The target is a pentapeptide repeat-containing protein from Micromonosporaceae.

Target sequence: MTYATGDLVELASLPYAKYLQPFTAELEIGEDYSEAHVDGAEFDGVQAGGIRFSESALTSVTFTGGNFDRVRLDDVYVSRCRWIGGSWGETSFLNVSVLDSVLAGVQSYGAQWRRVVLKDCKIDSLNLRGARLQDVEFRDCDLTEVDFSDATLVGVTFPGTAIRRARFAKATVKKLDFRTARELDVALGWESLRGAVIGGDQLAEAAPALAQTLGLVVR

Starting binder sequence: SKLERQKALVKAFLDGYYEEFKAEHPGDEEALAEKREMLDNFQERLFEYLEADANGEDWLRRR

The two are predicted to dock like this:
């Protein structure tokens, strides 16, 4: 079996790779799927709340709109997937890798993520209000207008990631270190980032926003 | 067309979200107007992604 460089090689290295079975069925609300390889599917307006994937892989899948509230992903590999809109509220991700993917306009309020790595992703307008993220890495990503308001962030990192116009209003943070981020632009909620670590260059770039947060007038 | 269907799905998703918000904030005309405007702007942004995809752009992997 020959794989191209990148995600196909990484897929073959998963501990469960040899057990994956092609999945071409329709998603049924509340169903559990294991050892499934969903490849190339287009889920347009699908209602699939409460489903679970475990030890599974999603490759080249597109989600347009739809309702996936309370979906659970446990030990799932995701690559080259696209989300355009859609409701993913109160979802649970545990041991999930998301590679080379796009999330645009996804509503994921109240999500619970633990041990999640996103790498080489473009994420625009992801709503993570009220979410809980623990040990989450955004690696080499572009994040634009991601909303972490009311979220709890523990051990979240952004190595090589551009963070643009992020919102952190009323967030609770622990072990949050921005120093490896490529860009750091916080549009709202600097006052909620007590204890977060930034670098000197980041402090210099953030000075106008920090001054605005404190109500200073700069002329 | 596929593009038109996808836009309709995005619109239906956002209209549903608005109706839930409206049901939770009855009579609050200022909040409803603000939410509608925000969702309309959001819809325009999502349509841009759909249009780019329809034009054969894989902007995920563009260099």

All structures here, and all verdicts on whether a mutation helps, harms or preserves binding, are computed rather than measured.

## Variant 1

What does L46T, in the binder's second helix, do to binding?

Prediction: Computed affinity falls, and the starting design remains the parent. L46 rests against target A104, whereas the threonine variant cannot be placed confidently on the target. A shorter, more polar side chain probably covers this nonpolar spot poorly.

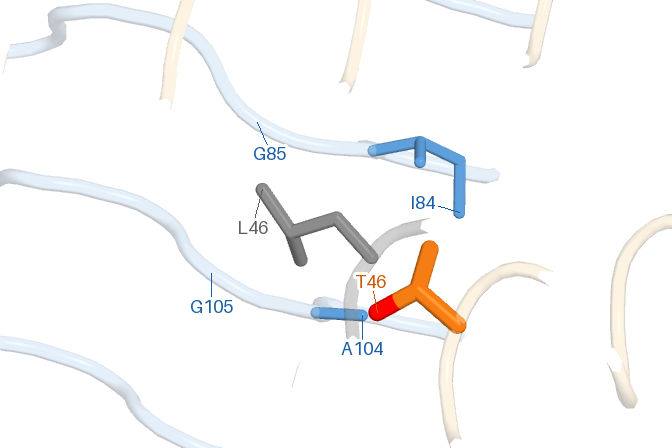
L46T near target I84, G85, A104 and G105, with the old side chain gray, the new one orange and target residues blue. Only one of the repeated predictions is pictured each time, with dashes for its possible hydrogen bonds; the text follows the consensus of the predictions, so the two can differ.

## Variant 2

How does L50K, one turn along the same helix, fare?

Prediction: It is predicted to weaken binding and is dropped. L50 lies against target I84, and with lysine there is no reliable bound structure. A charge is likely unwelcome against this hydrophobic side chain.

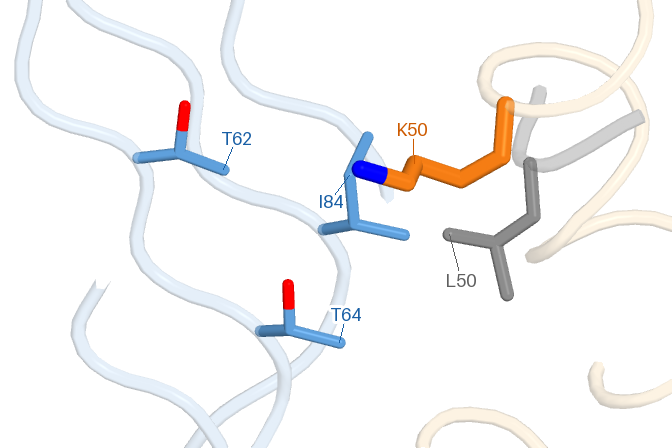
L50K laid onto the parent's pose, near target T62, T64 and I84.

## Variant 3

What follows from L60T, in the binder's C-terminal loop?

Prediction: Modelled affinity stays about level, so the parent stands. Leucine sits against target V102, while threonine only grazes V102 and K122. The leucine contact appears to contribute little.

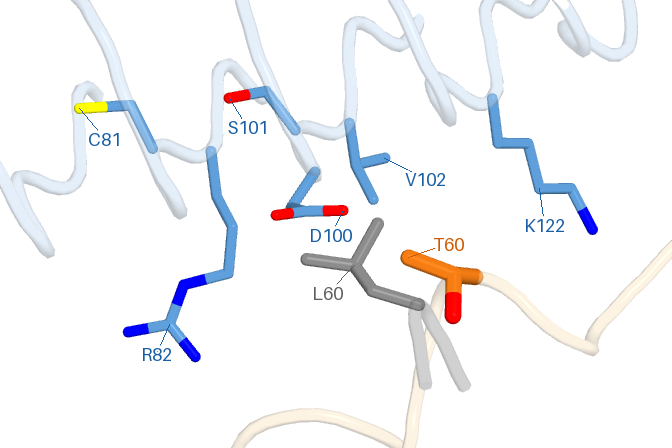
L60T with nearby target residues, including V102 and K122.

## Variant 4

Does W59F, in the same loop, change binding?

Prediction: Little change is expected, and W59 stays. Tryptophan leans on target V102 and K122, which the smaller phenylalanine hardly reaches. Binder Y49 gains contact with V102, perhaps offsetting the loss.

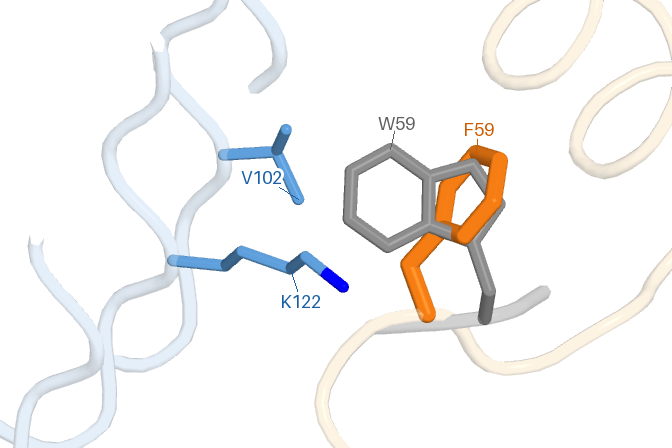
W59F beside target V102 and K122.

## Variant 5

What is the effect of R45W, in the second helix?

Prediction: This is expected to be a far weaker binder and is set aside. R45 forms a hydrogen bond to target S125 and a salt bridge with E145. Tryptophan leaves the binding mode uncertain, plausibly because a bulky, neutral ring suits this polar site badly.

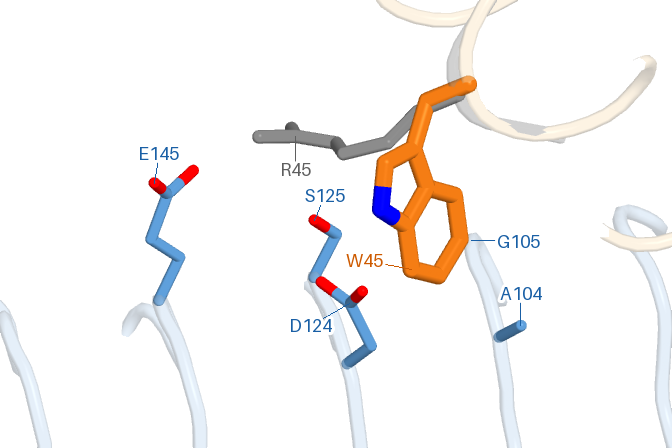
R45W laid onto the parent's pose, near target D124, S125 and E145.

## Variant 6

What happens when K2S, in the first helix, accompanies W59F?

Prediction: Computed affinity is essentially unchanged, and neither mutation is kept. Serine gives up the salt bridge from K2 to target E42. F59 only brushes target R82 and V102, while binder Y49 again picks up V102. Since W59F alone is also neutral, the salt bridge seems dispensable.

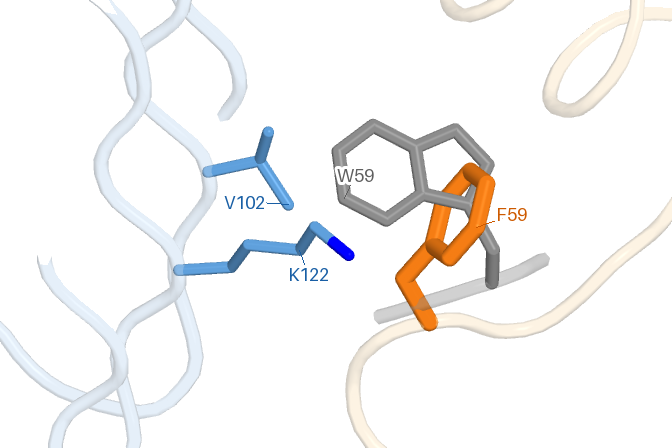
The W59F mutation of this pair, beside target V102 and K122.

## Variant 7

How do V10A in the first helix and R45K in the second fare together?

Prediction: The pair is predicted to weaken binding and is discarded. In the parent, V10 skims target T64 and I84, and R45 engages S125 and E145. The variant has no dependable placement. Lysine keeps the charge but may lack arginine's reach, although either mutation could be responsible.

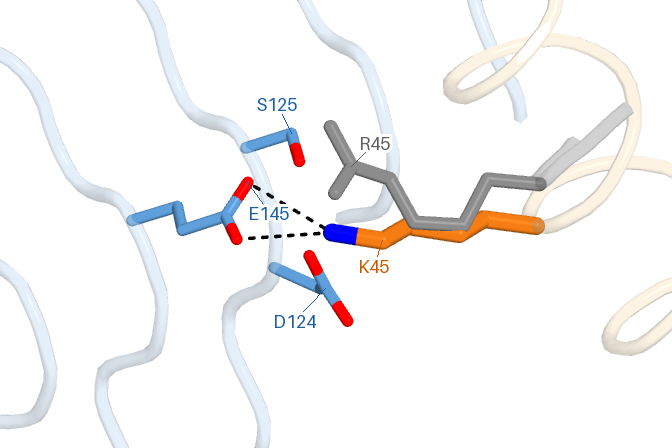
R45K near target D124, S125 and E145.

## Variant 8

What does adding a hydroxyl through F13Y, in the first helix, do?

Prediction: Modelled affinity holds steady, and F13 remains. Phenylalanine lies across target loop residues G85, G86, S87 and Q107. Tyrosine keeps all but S87 and adds hydrogen bonds to Q107 and the backbone of G86, G105 and Q107. These may only repay the cost of stripping water from the polar groups.

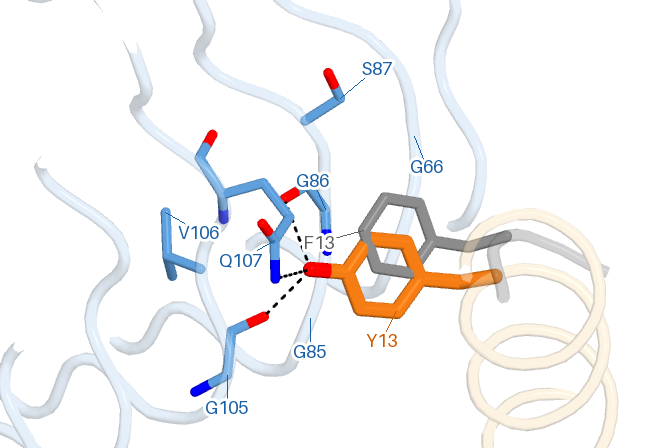
F13Y among target G85, G86, S87, G105 and Q107.

## Variant 9

How does binding respond to Y49N, in the second helix?

Prediction: Computed affinity drops, so Y49 stays. The tyrosine contacts target I84, A104 and D124 and hydrogen-bonds to D124. Asparagine yields no trustworthy complex and is probably too short and polar to do both jobs.

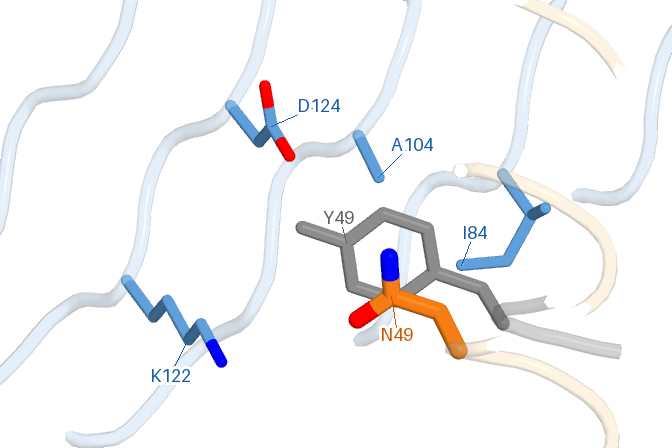
Y49N near target I84, A104, K122 and D124.

## Variant 10

What comes of Q6E, in the first helix?

Prediction: A weaker binder is expected, and the parent is retained. Q6 rests on target T64, but the glutamate variant cannot be positioned with confidence. Repulsion from nearby target D44 is a possible cause.

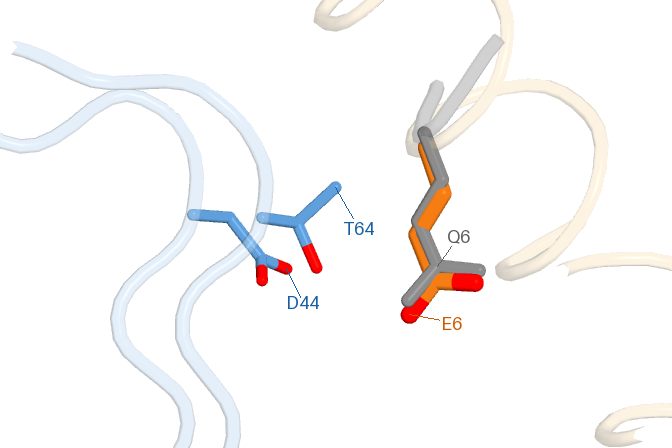
Q6E beside target D44 and T64.

## Variant 11

What does D53F, in the second helix, do?

Prediction: Modelled affinity rises, and this variant becomes the parent. Aspartate forms a salt bridge with target R82. Phenylalanine instead settles against R82, I84 and V102, and binder Y49 also gains V102. Covering this largely hydrophobic patch appears to be worth more than the charge pair.

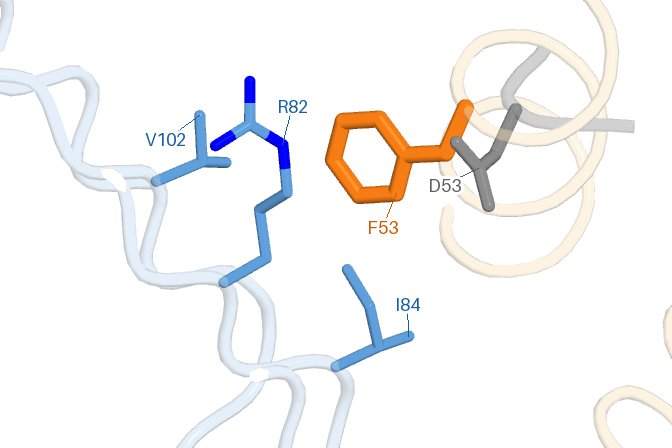
D53F beside target R82, I84 and V102.

## Variant 12

How does F53E, which puts an acid back at this position, compare?

Prediction: It is predicted to weaken binding, so F53 is kept. Glutamate contacts target R82 and forms a salt bridge with it, but loses I84 and V102. Binder R5 gains contact with target D44. The result again suggests that position 53 benefits from nonpolar coverage.

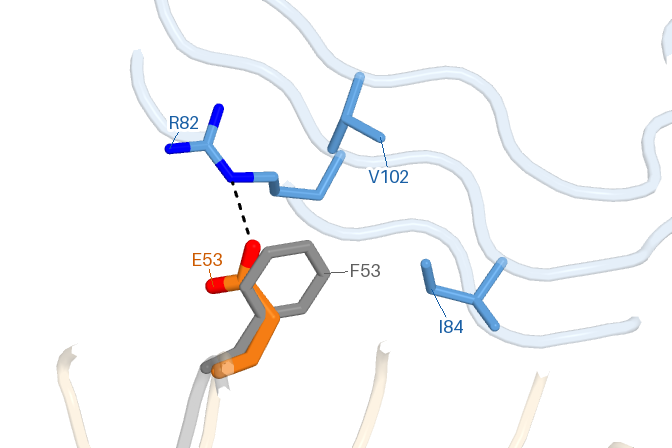
F53E beside target R82, I84 and V102.

## Variant 13

What results from pairing Y17W in the first helix with Y49F in the second?

Prediction: Computed affinity falls sharply, and both are dropped. W17 presses on target Q107, which Y17 only grazes. F49 retains target A104 and D124 but loses I84, V102, K122 and the hydrogen bond to D124. Those losses offer a plausible explanation, but neither mutation is tested alone.

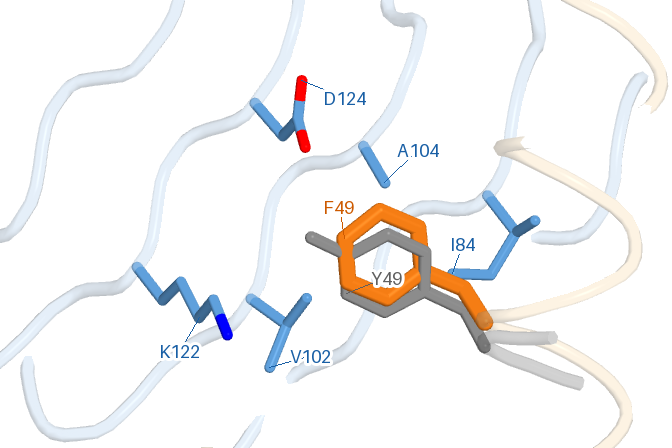
Y49F among target I84, V102, A104, K122 and D124.

## Variant 14

Does Y17L alter binding?

Prediction: It is predicted to strengthen binding and is carried forward. Leucine turns tyrosine's glancing touch on target Q107 into closer packing. Tryptophan also reaches Q107 in the previous variant, so that contact alone may not explain the gain.

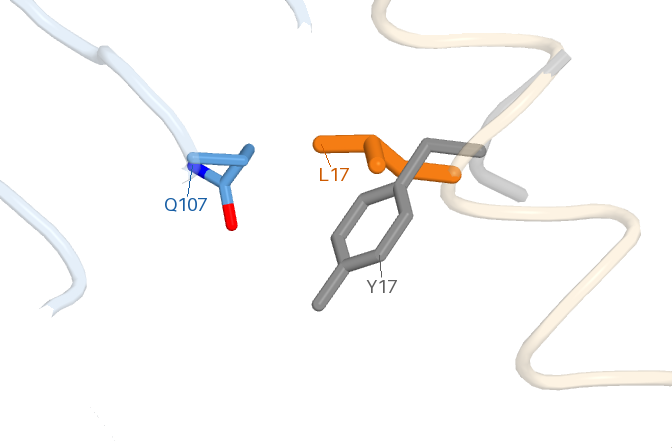
Y17L beside target Q107.

## Variant 15

What does L46I, a swap between isomers in the second helix, do?

Prediction: A much weaker binder is expected, and L46 stays. In this parent, leucine nestles against target I84 and A104, while isoleucine scarcely meets them or G105. Binder Y49 loses target I84 and V102, and binder R63 comes close to the like-charged target R182. Branching next to the backbone probably disturbs the fit of the helix.

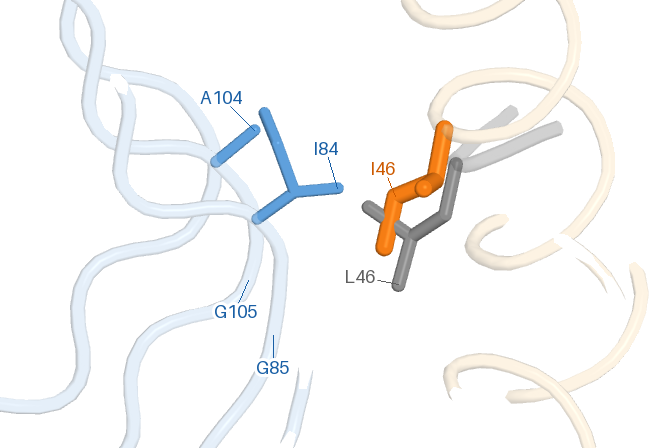
L46I near target I84, G85, A104 and G105.

## Variant 16

How do F42M in the second helix and R62I in the terminal loop fare together?

Prediction: Modelled affinity rises, and both pass into the parent. Methionine loosens the contact that F42 makes with target G105 and S125, while binder L46 gains G105. R62 has no steady partner, but the backbone of I62 hydrogen-bonds to target K122. Either the repacking or the anchored loop could account for the gain.

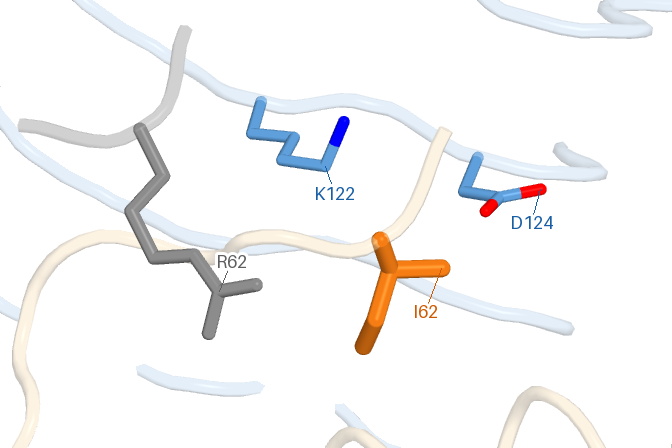
R62I near target K122 and D124, with the earlier binder laid onto the variant's pose.

## Variant 17

What is the effect of Q6R, in the first helix?

Prediction: Binding is expected to stay much the same, and Q6 is retained. Arginine keeps glutamine's contact with target T64, lies against D44 and forms salt bridges with E42 and D44. Competition from water may leave these charge pairs with little net value.

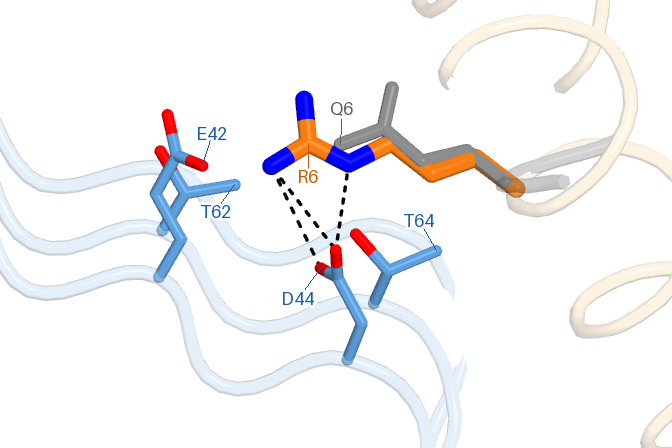
Q6R near target E42, D44, T62 and T64.

## Variant 18

What happens with Q6G and F13L, both in the first helix?

Prediction: Computed affinity falls, and the parent stands. Glycine nearly loses glutamine's contact with target T64. L13 keeps target G85, G86 and Q107 but not S87, and binder L46 loses target I84. Thinner packing or a helix loosened by glycine could be responsible, and the two mutations cannot be separated.

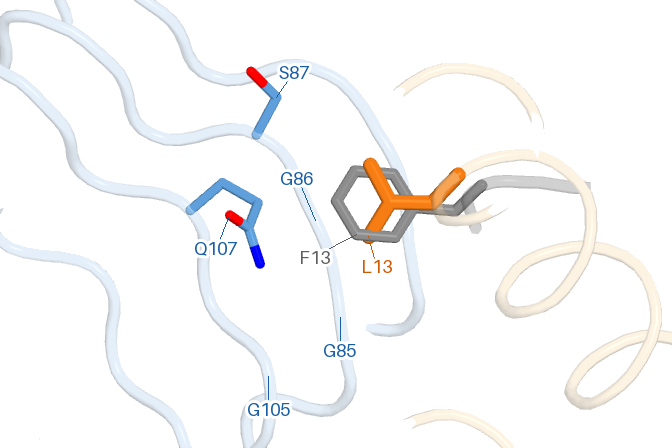
F13L among target G85, G86, S87, G105 and Q107.

## What the predictions favor

The best design is variant 16, which carries Y17L, F42M, D53F and R62I. It has a confidently modelled interface and is predicted to bind far more strongly than the start.

Final binder sequence: SKLERQKALVKAFLDGLYEEFKAEHPGDEEALAEKREMLDNMQERLFEYLEAFANGEDWLRIR

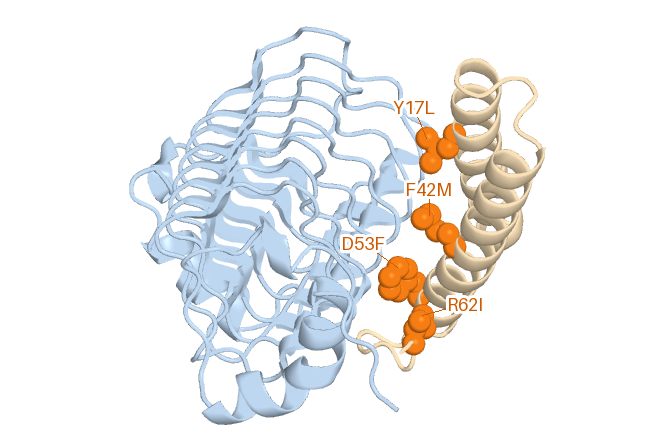
The final complex, with the target pale blue, the binder pale orange and the side chains changed by Y17L, F42M, D53F and R62I as orange spheres.

The predictions favor a second helix that covers target I84, V102 and A104 with well-fitted hydrophobic side chains. That means leucine at binder positions 46 and 50, phenylalanine at 53, and tyrosine at 49, where it also hydrogen-bonds to target D124. Arginine is favored at 45, beside the target's acidic residues, and pairs with D124 in the final model.

On the first helix, the predictions favor an aromatic ring at 13 over the target's G85 to S87 loop, leucine at 17 against target Q107, and glutamine or arginine at 6. Elsewhere in the binder, M42 and I62 are supported only as a pair, while positions 59 and 60 tolerate the smaller side chains tried.

The changes to avoid are threonine or isoleucine at 46, lysine at 50, asparagine at 49, tryptophan at 45, and acids at 6 or 53. Extra hydrogen bonds or salt bridges from the first helix leave predicted affinity about level, so a close nonpolar fit appears to matter more than added polar contacts.